Student: This site on a bacterial winged helix-turn-helix transcriptional regulator mixes greasy side chains with charged ones. How does a nanobody cover the first kind without leaving the second short of partners?

The target: MQLNLNPCPVGVTLALISDKWKIYIIHELQGGPRRPGEMRRLLKGISQKVLTENLRSMEKDGLLIRAVCGEVPPRVEYSLTELGGSLSPGLEAMFDWGSEYLQR

The starting nanobody: EVQLVESGGGLVQAGGSLRLSCVASGITISHRYLAWYRQPPGNERDWVATISQFRTKYADSVKGRFTVSRDNAKNTLYLQMNSLEPEDTATYYCWDMMLEIWGQGTLVTVSS

Here is the predicted structure of the unmutated complex.
């Protein structure tokens, strides 16, 4: 998968978090590892299919780590990578701007 | 079930201080975007303060008098209110921005 030869860095970041669910997933995972069922319960309105697609996409992009724990029954958890966690200051800047916009 | 429960409201004289608490259960607050709102009698809810992962922000009407903070060990959000004025009289609510969950509120009455 190749971006264009000279991608705008803002455009790269937007592509990584373009779906609102990805932002919400990052936000929830800042509190620690979570199971997919727990995330589905917290992220009201998300379908299982959409959640799975976003988690796998973000794992592929290096933002999440998927861990399988235990022998029976296996427990699947997701957590932020160092790279994924490093998005937090950028998300905060977007939050600040959006909050000011909403107050207009 | 996720719940936010406010407490610490009461009657206080103008110029006094109060500290409100918002205890969370079912979630950990350490990284969360949380806010305090207030609803004066007969009026709409007004934004008071927001705490995010790295910053705090305040409405102009409370800057310098109110301070928002969190205690991760107690899973509690605080609002320290100093130099209270009668116009600060309201029911105060905490709010989780991403989950859109409100607490039940705690009444603050400031007498002149």
């Amino acid at each position: 998968m190749q971006l264009n030869l000279n991608p705008c860095p803002v455009g790269v970041t937007l592509a990584l978090i373009s779906d609102k669910w990805k932002i919400y997933i990052i936000h929830e995972l800042q509190g620690g590892p979570r199971r997919p069922g727990e995330m589905r319960r917290l992220l009201k309105g998300i379908s299982q299919k959409v959640l799975t697609e976003n988690l796998r996409s973000m794992e592929k992009d290096g933002l999440l780590i998927r861990a399988v724990c235990g022998e029976v029954p296996p427990r699947v958890e997701y957590s932020l990578t160092e790279l994924g966690g490093s998005l937090s200051p950028g998300l905060e800047a977007m939050f600040d701007w959006g909050s000011e916009y909403l107050q207009r | 079930e996720v719940q936010l429960v406010e407490s610490g409201g009461g009657l206080v004289q103008a110029g006094g201080s109060l500290r409100l608490s918002c205890v969370a259960s079912g979630i950990t607050i350490s990284h969360r975007y949380l806010a305090w709102y207030r609803q004066p009698p007969g009026n709409e809810r007004d934004w008071v303060a927001t705490i995010s992962q790295f910053r705090t922000k305040y409405a102009d009407s409370v800057k310098g008098r109110f301070t928002v903070s969190r205690d991760n060990a107690k899973n509690t959000l605080y609002l320290q209110m100093n130099s209270l004025e009668p116009e600060d009289t309201a029911t105060y609510y905490c709010w989780d921005m991403m989950l859109e969950i409100w607490g039940q509120g705690t009444l603050v009455t400031v007498s002149s």

Tutor: We can follow that swap by swap, judging each step against the best design so far. All structures and outcomes here are computer predictions, not measurements. The starting nanobody has no reliably placed pose.

Student: What happens with tyrosine in place of the binder's Arg32, phenylalanine in place of Thr50 and tyrosine in place of Met98?

Tutor: Predicted affinity falls. Neither version docks convincingly, so contacts can't say why.

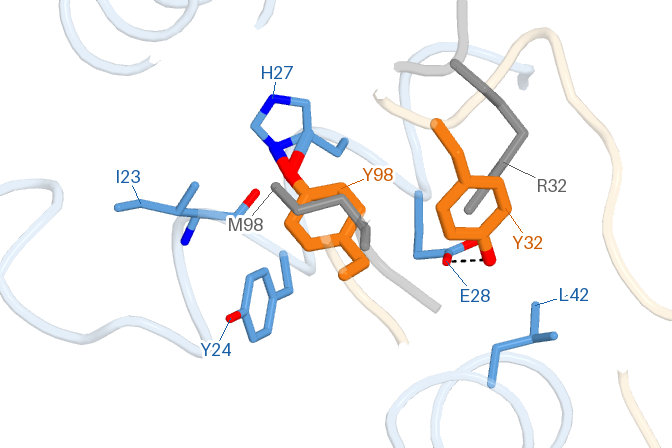
Tyrosines in place of Met98 and Arg32 (old side chains gray, new orange), with target Tyr24, His27 and Glu28 in blue. Here and below, any dashes link polar atoms that lie close in one sampled model; a bond that most other predictions lack is treated as absent in the text.

Student: Glutamate in place of Arg32, aspartate in place of Tyr33 and leucine in place of Phe54?

Tutor: This more acidic set also lowers predicted affinity, and the pose stays uncertain.

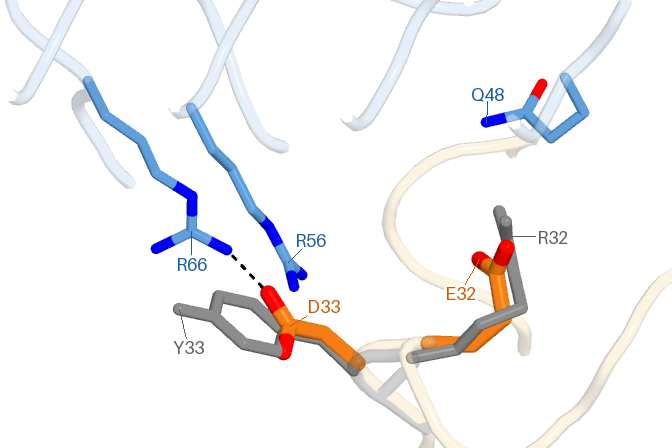
Aspartate in place of Tyr33 and glutamate in place of Arg32, with the old binder overlaid on the new pose by target Gln48, Arg56 and Arg66.

Student: Just glutamine in place of Tyr33?

Tutor: Predicted affinity falls, with no trustworthy pose to interpret.

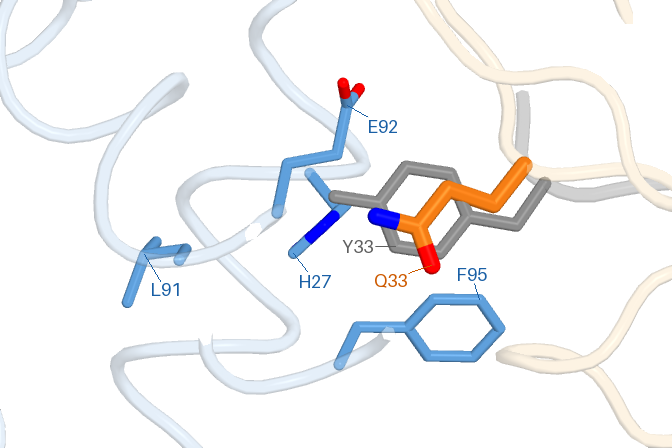
Glutamine in place of Tyr33, with target His27, Glu92 and Phe95.

Student: And serine in place of Tyr33?

Tutor: Again predicted affinity falls. Both swaps remove an aromatic ring, which may matter, though the placement remains unclear.

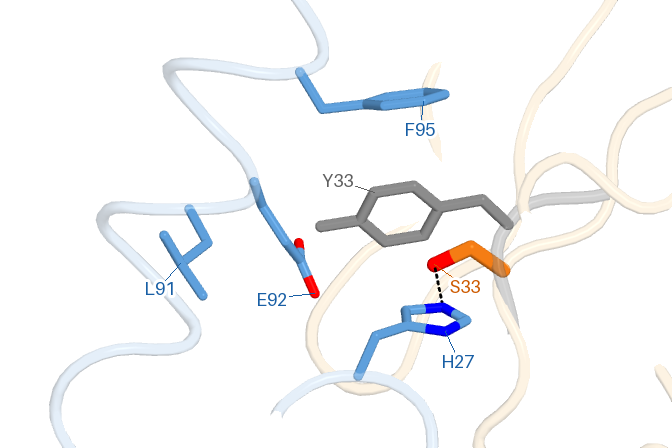
Serine in place of Tyr33, with target His27, Glu92 and Phe95.

Student: Asparagine in place of His31, tyrosine in place of Arg32 and histidine in place of Ser52?

Tutor: Together they lower predicted affinity, and no dependable pose singles out a cause.

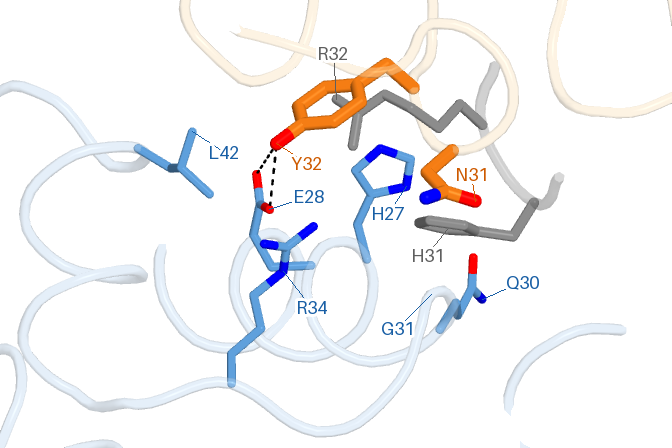
Asparagine in place of His31 and tyrosine in place of Arg32, with target His27, Glu28 and Arg34.

Student: Proline in place of Phe54?

Tutor: Predicted affinity falls, still without usable contacts. The start remains the best design so far.

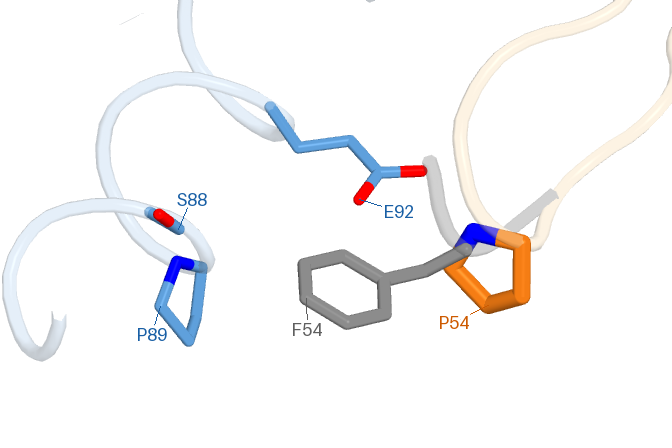
Proline in place of Phe54, with target Ser88, Pro89 and Glu92.

Student: Threonine in place of Ser52?

Tutor: Predicted affinity rises, and the swap is kept. A credible pose appears, with Thr52 in CDR2 hydrogen-bonding to target Glu92 and resting against it and Phe95. Threonine keeps serine's hydroxyl and adds a methyl, which plausibly improves the fit.

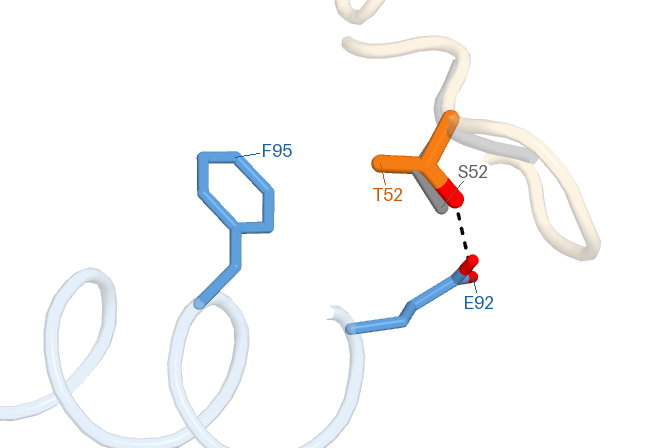
Threonine in place of Ser52, with target Glu92 and Phe95.

Student: Tryptophan in place of Met98, in CDR3?

Tutor: Predicted affinity is about level, so methionine stays. It already touches target Tyr24 and His27; tryptophan adds Ile23 and a hydrogen bond to His27, without evident benefit.

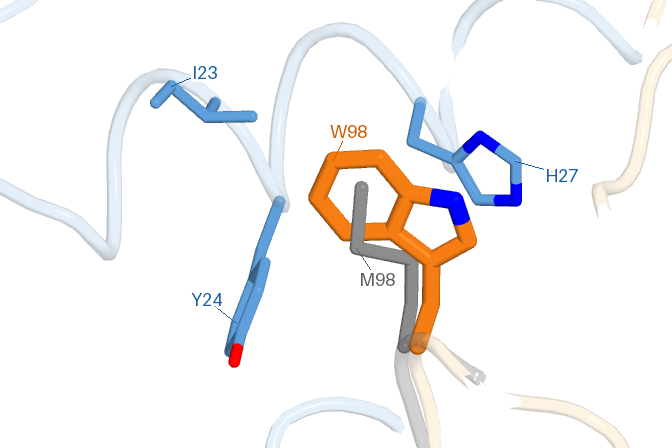
Tryptophan in place of Met98, with target Ile23, Tyr24 and His27.

Student: That same swap, plus leucine in place of Gln53 and lysine in place of Arg55?

Tutor: Predicted affinity rises, and all three carry forward. Trp98 makes the contacts just described. Leu53 gives up hydrogen bonds to target Gln30 and Glu92, while Lys55 keeps the salt bridge to target Asp96 but now only leans on Glu92. Elsewhere, binder His31 gains contact with target His27 and Gly31, including a hydrogen bond to the His27 backbone. No single swap can claim the gain.

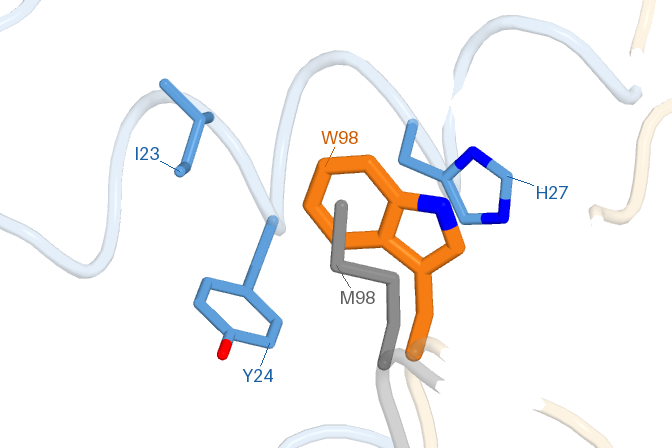
Tryptophan in place of Met98, beside target Ile23, Tyr24 and His27.

Student: Tyrosine in place of Ile27, in CDR1?

Tutor: This step raises predicted affinity and is kept. Both side chains lie against target Leu42, and binder Trp98 loses its hydrogen bond, so the contacts don't explain the rise.

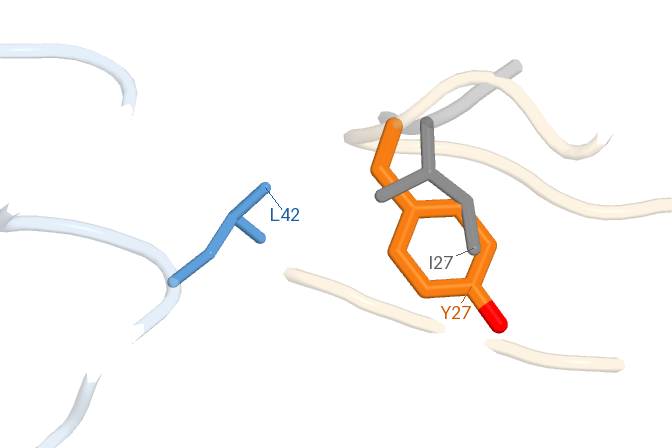
Tyrosine in place of Ile27, with target Leu42.

Student: Leucine in place of Gly26, serine in place of Thr52 and valine in place of Leu53?

Tutor: Predicted affinity falls sharply, and the pose becomes unreliable. Before the swaps, the Gly26 backbone bonds to target Arg41, Thr52 holds target Glu92, and Leu53 only grazes the surface. Disturbing either bond could contribute.

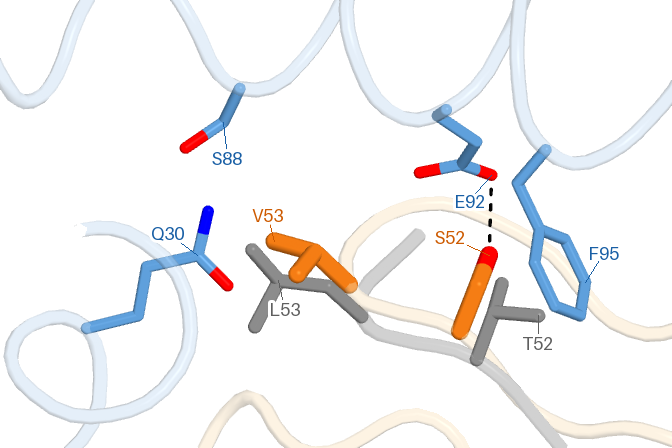
Serine in place of Thr52 and valine in place of Leu53, with target Gln30, Glu92 and Phe95.

Student: Tyrosine in place of His31?

Tutor: Predicted affinity falls. Tyrosine gains hydrogen bonds to target Glu28 and Arg34 but drops the one to the His27 backbone, and binder Tyr27 leaves target Leu42. The larger ring may displace the loop.

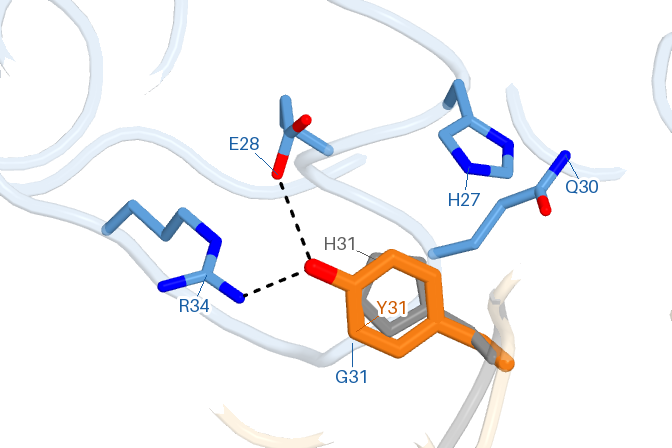
Tyrosine in place of His31, with target His27, Glu28 and Arg34.

Student: Leucine in place of each of Tyr33, Lys57 and Trp98?

Tutor: There is a steep fall in predicted affinity, and no clear pose. Lys57 scarcely reaches the target, so the likelier cause is losing the rings: Tyr33 against target His27, Glu92 and Phe95, and Trp98 against target Ile23, Tyr24 and His27.

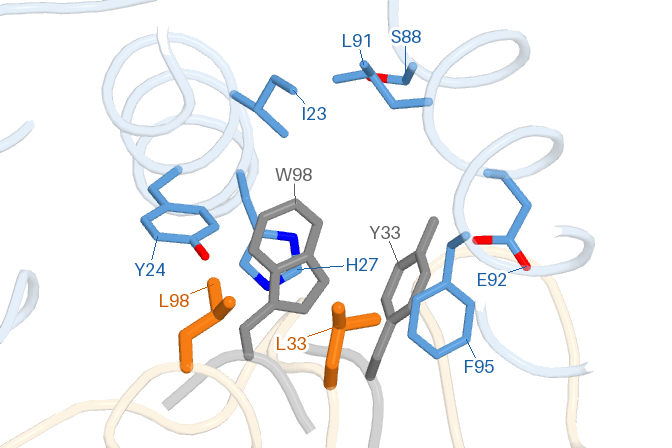
Leucines in place of Tyr33 and Trp98, with target Tyr24, His27 and Phe95.

Student: Serine in place of His31, asparagine in place of Tyr33 and tyrosine in place of Thr52?

Tutor: Predicted affinity falls a long way, leaving the docking uncertain. The original residues all pack and hydrogen-bond around target His27 or Glu92, so any of these swaps could be responsible.

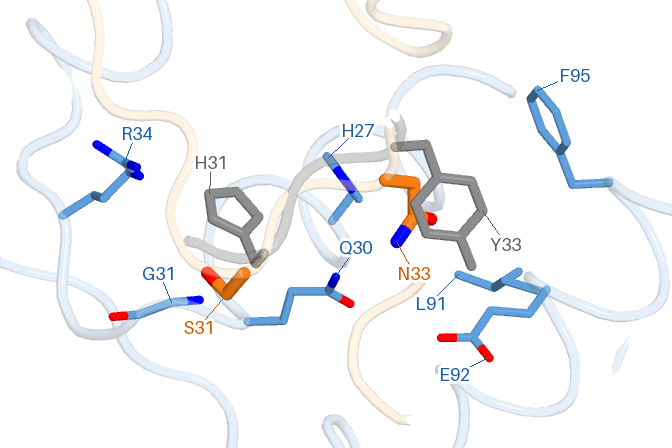
Serine in place of His31 and asparagine in place of Tyr33, with target His27, Gln30 and Glu92.

Student: Phenylalanine in place of Tyr33?

Tutor: That lowers predicted affinity. The ring still meets target His27, Glu92 and Phe95, but cannot hydrogen-bond to Glu92. The hydroxyl seems useful beside this acid.

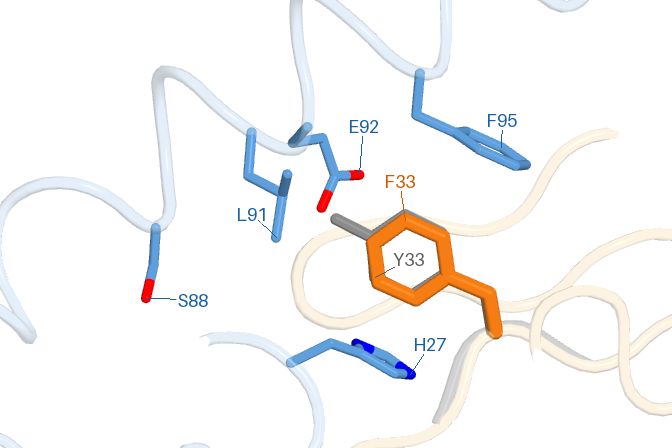
Phenylalanine in place of Tyr33, with target His27, Glu92 and Phe95.

Student: Phenylalanine in place of Trp98?

Tutor: Predicted affinity falls. The smaller ring keeps target Tyr24 and His27 but misses Ile23. Reach may help in this design, although tryptophan alone makes little difference at the earlier step.

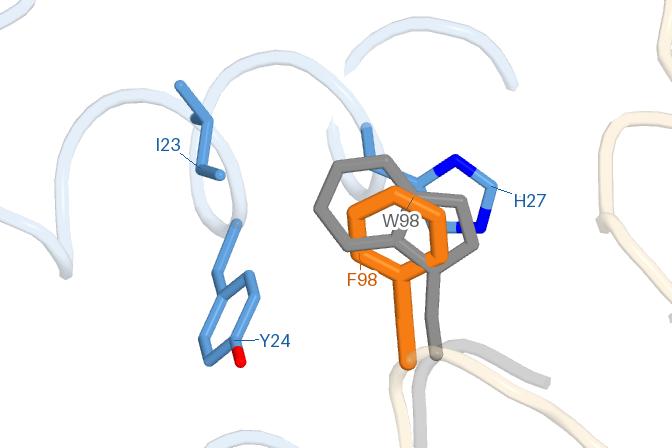
Phenylalanine in place of Trp98, with target Ile23, Tyr24 and His27.

Student: Arginine in place of Tyr33, serine in place of Thr52 and methionine in place of Trp98?

Tutor: Down goes predicted affinity. Arg33 forms salt bridges with target Glu92 and Asp96 but leaves His27. Ser52 keeps its hydrogen bond without the packing, Met98 misses target Ile23, and the binder's Phe54 backbone lets go of target Glu92. Charge pairing apparently doesn't repay those losses.

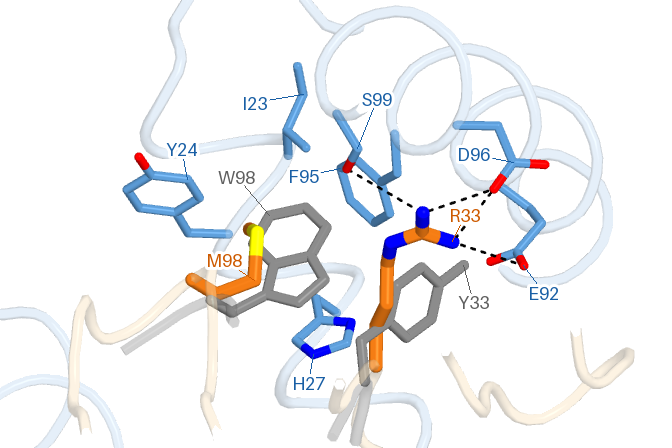
Arginine in place of Tyr33 and methionine in place of Trp98, with target His27, Glu92 and Asp96.

Student: Isoleucine in place of Tyr27, arginine in place of Tyr33 and phenylalanine in place of Trp98?

Tutor: Predicted affinity falls heavily. Ile27 still touches target Leu42, Arg33 makes the same trade, and binder Lys57 even pairs with target Glu100. But the target Ile23 contact and the binder's Phe54 backbone bond go again. Shedding aromatic surface at several positions may add up.

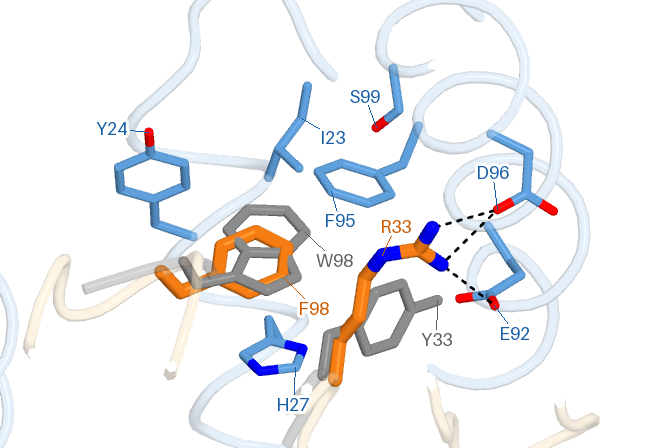
Arginine in place of Tyr33 and phenylalanine in place of Trp98, with target Ile23, Glu92 and Asp96.

Student: Proline in place of Met97?

Tutor: Predicted affinity rises, and proline stays. Either residue sits against target Phe95. Binder Arg32 settles onto target His27 and escapes the like charge of target Arg34, Leu53 meets target Gln30, and Trp98 regains its hydrogen bond, though Tyr33 loses its own. Proline may stiffen CDR3 in a helpful shape.

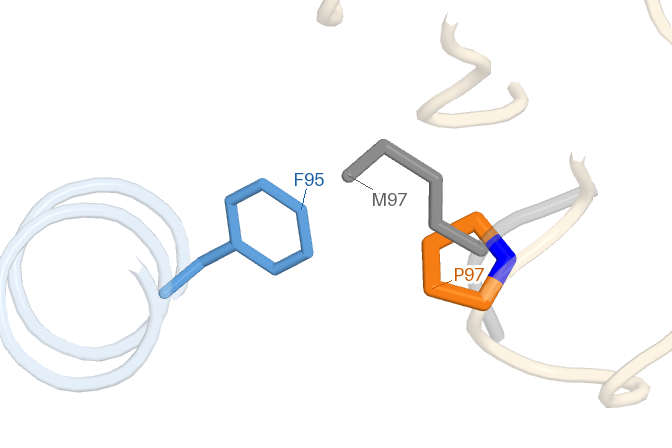
Proline in place of Met97, with target Phe95.

Student: Where does that leave the design?

Tutor: This is the overall best, carrying Tyr27, Thr52, Leu53, Lys55, Pro97 and Trp98. Its predicted affinity is far above the start's, with moderate confidence in the interface.

Its sequence: EVQLVESGGGLVQAGGSLRLSCVASGYTISHRYLAWYRQPPGNERDWVATITLFKTKYADSVKGRFTVSRDNAKNTLYLQMNSLEPEDTATYYCWDPWLEIWGQGTLVTVSS

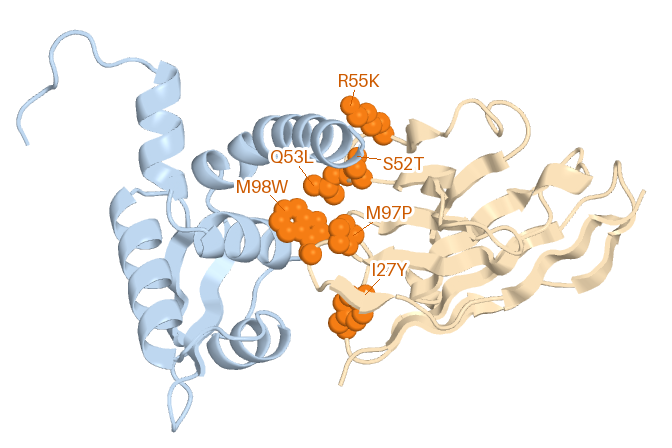
The final complex, target pale blue and binder pale orange, with side chains changed from the start as orange spheres.

Student: So what does this target want from a binder?

Tutor: The predictions favor close packing with polar groups alongside. Around target Glu92 and Phe95, that means the binder's small, branched Thr52, its Tyr33 with both ring and hydroxyl, and a rigid Pro97. Around target His27, they favor binder His31 bonding to the backbone and a broad Trp98 reaching target Ile23 and Tyr24, while binder Tyr27 covers target Leu42. Binder Arg32 and Lys55 supply salt bridges to target acids, and Gly26 and Phe54 offer backbone hydrogen bonds, though their separate worth is less certain.

The predictions disfavor shrinking the binder's aromatics at 33 and 98, putting tyrosine at 31, or giving up packing for extra salt bridges.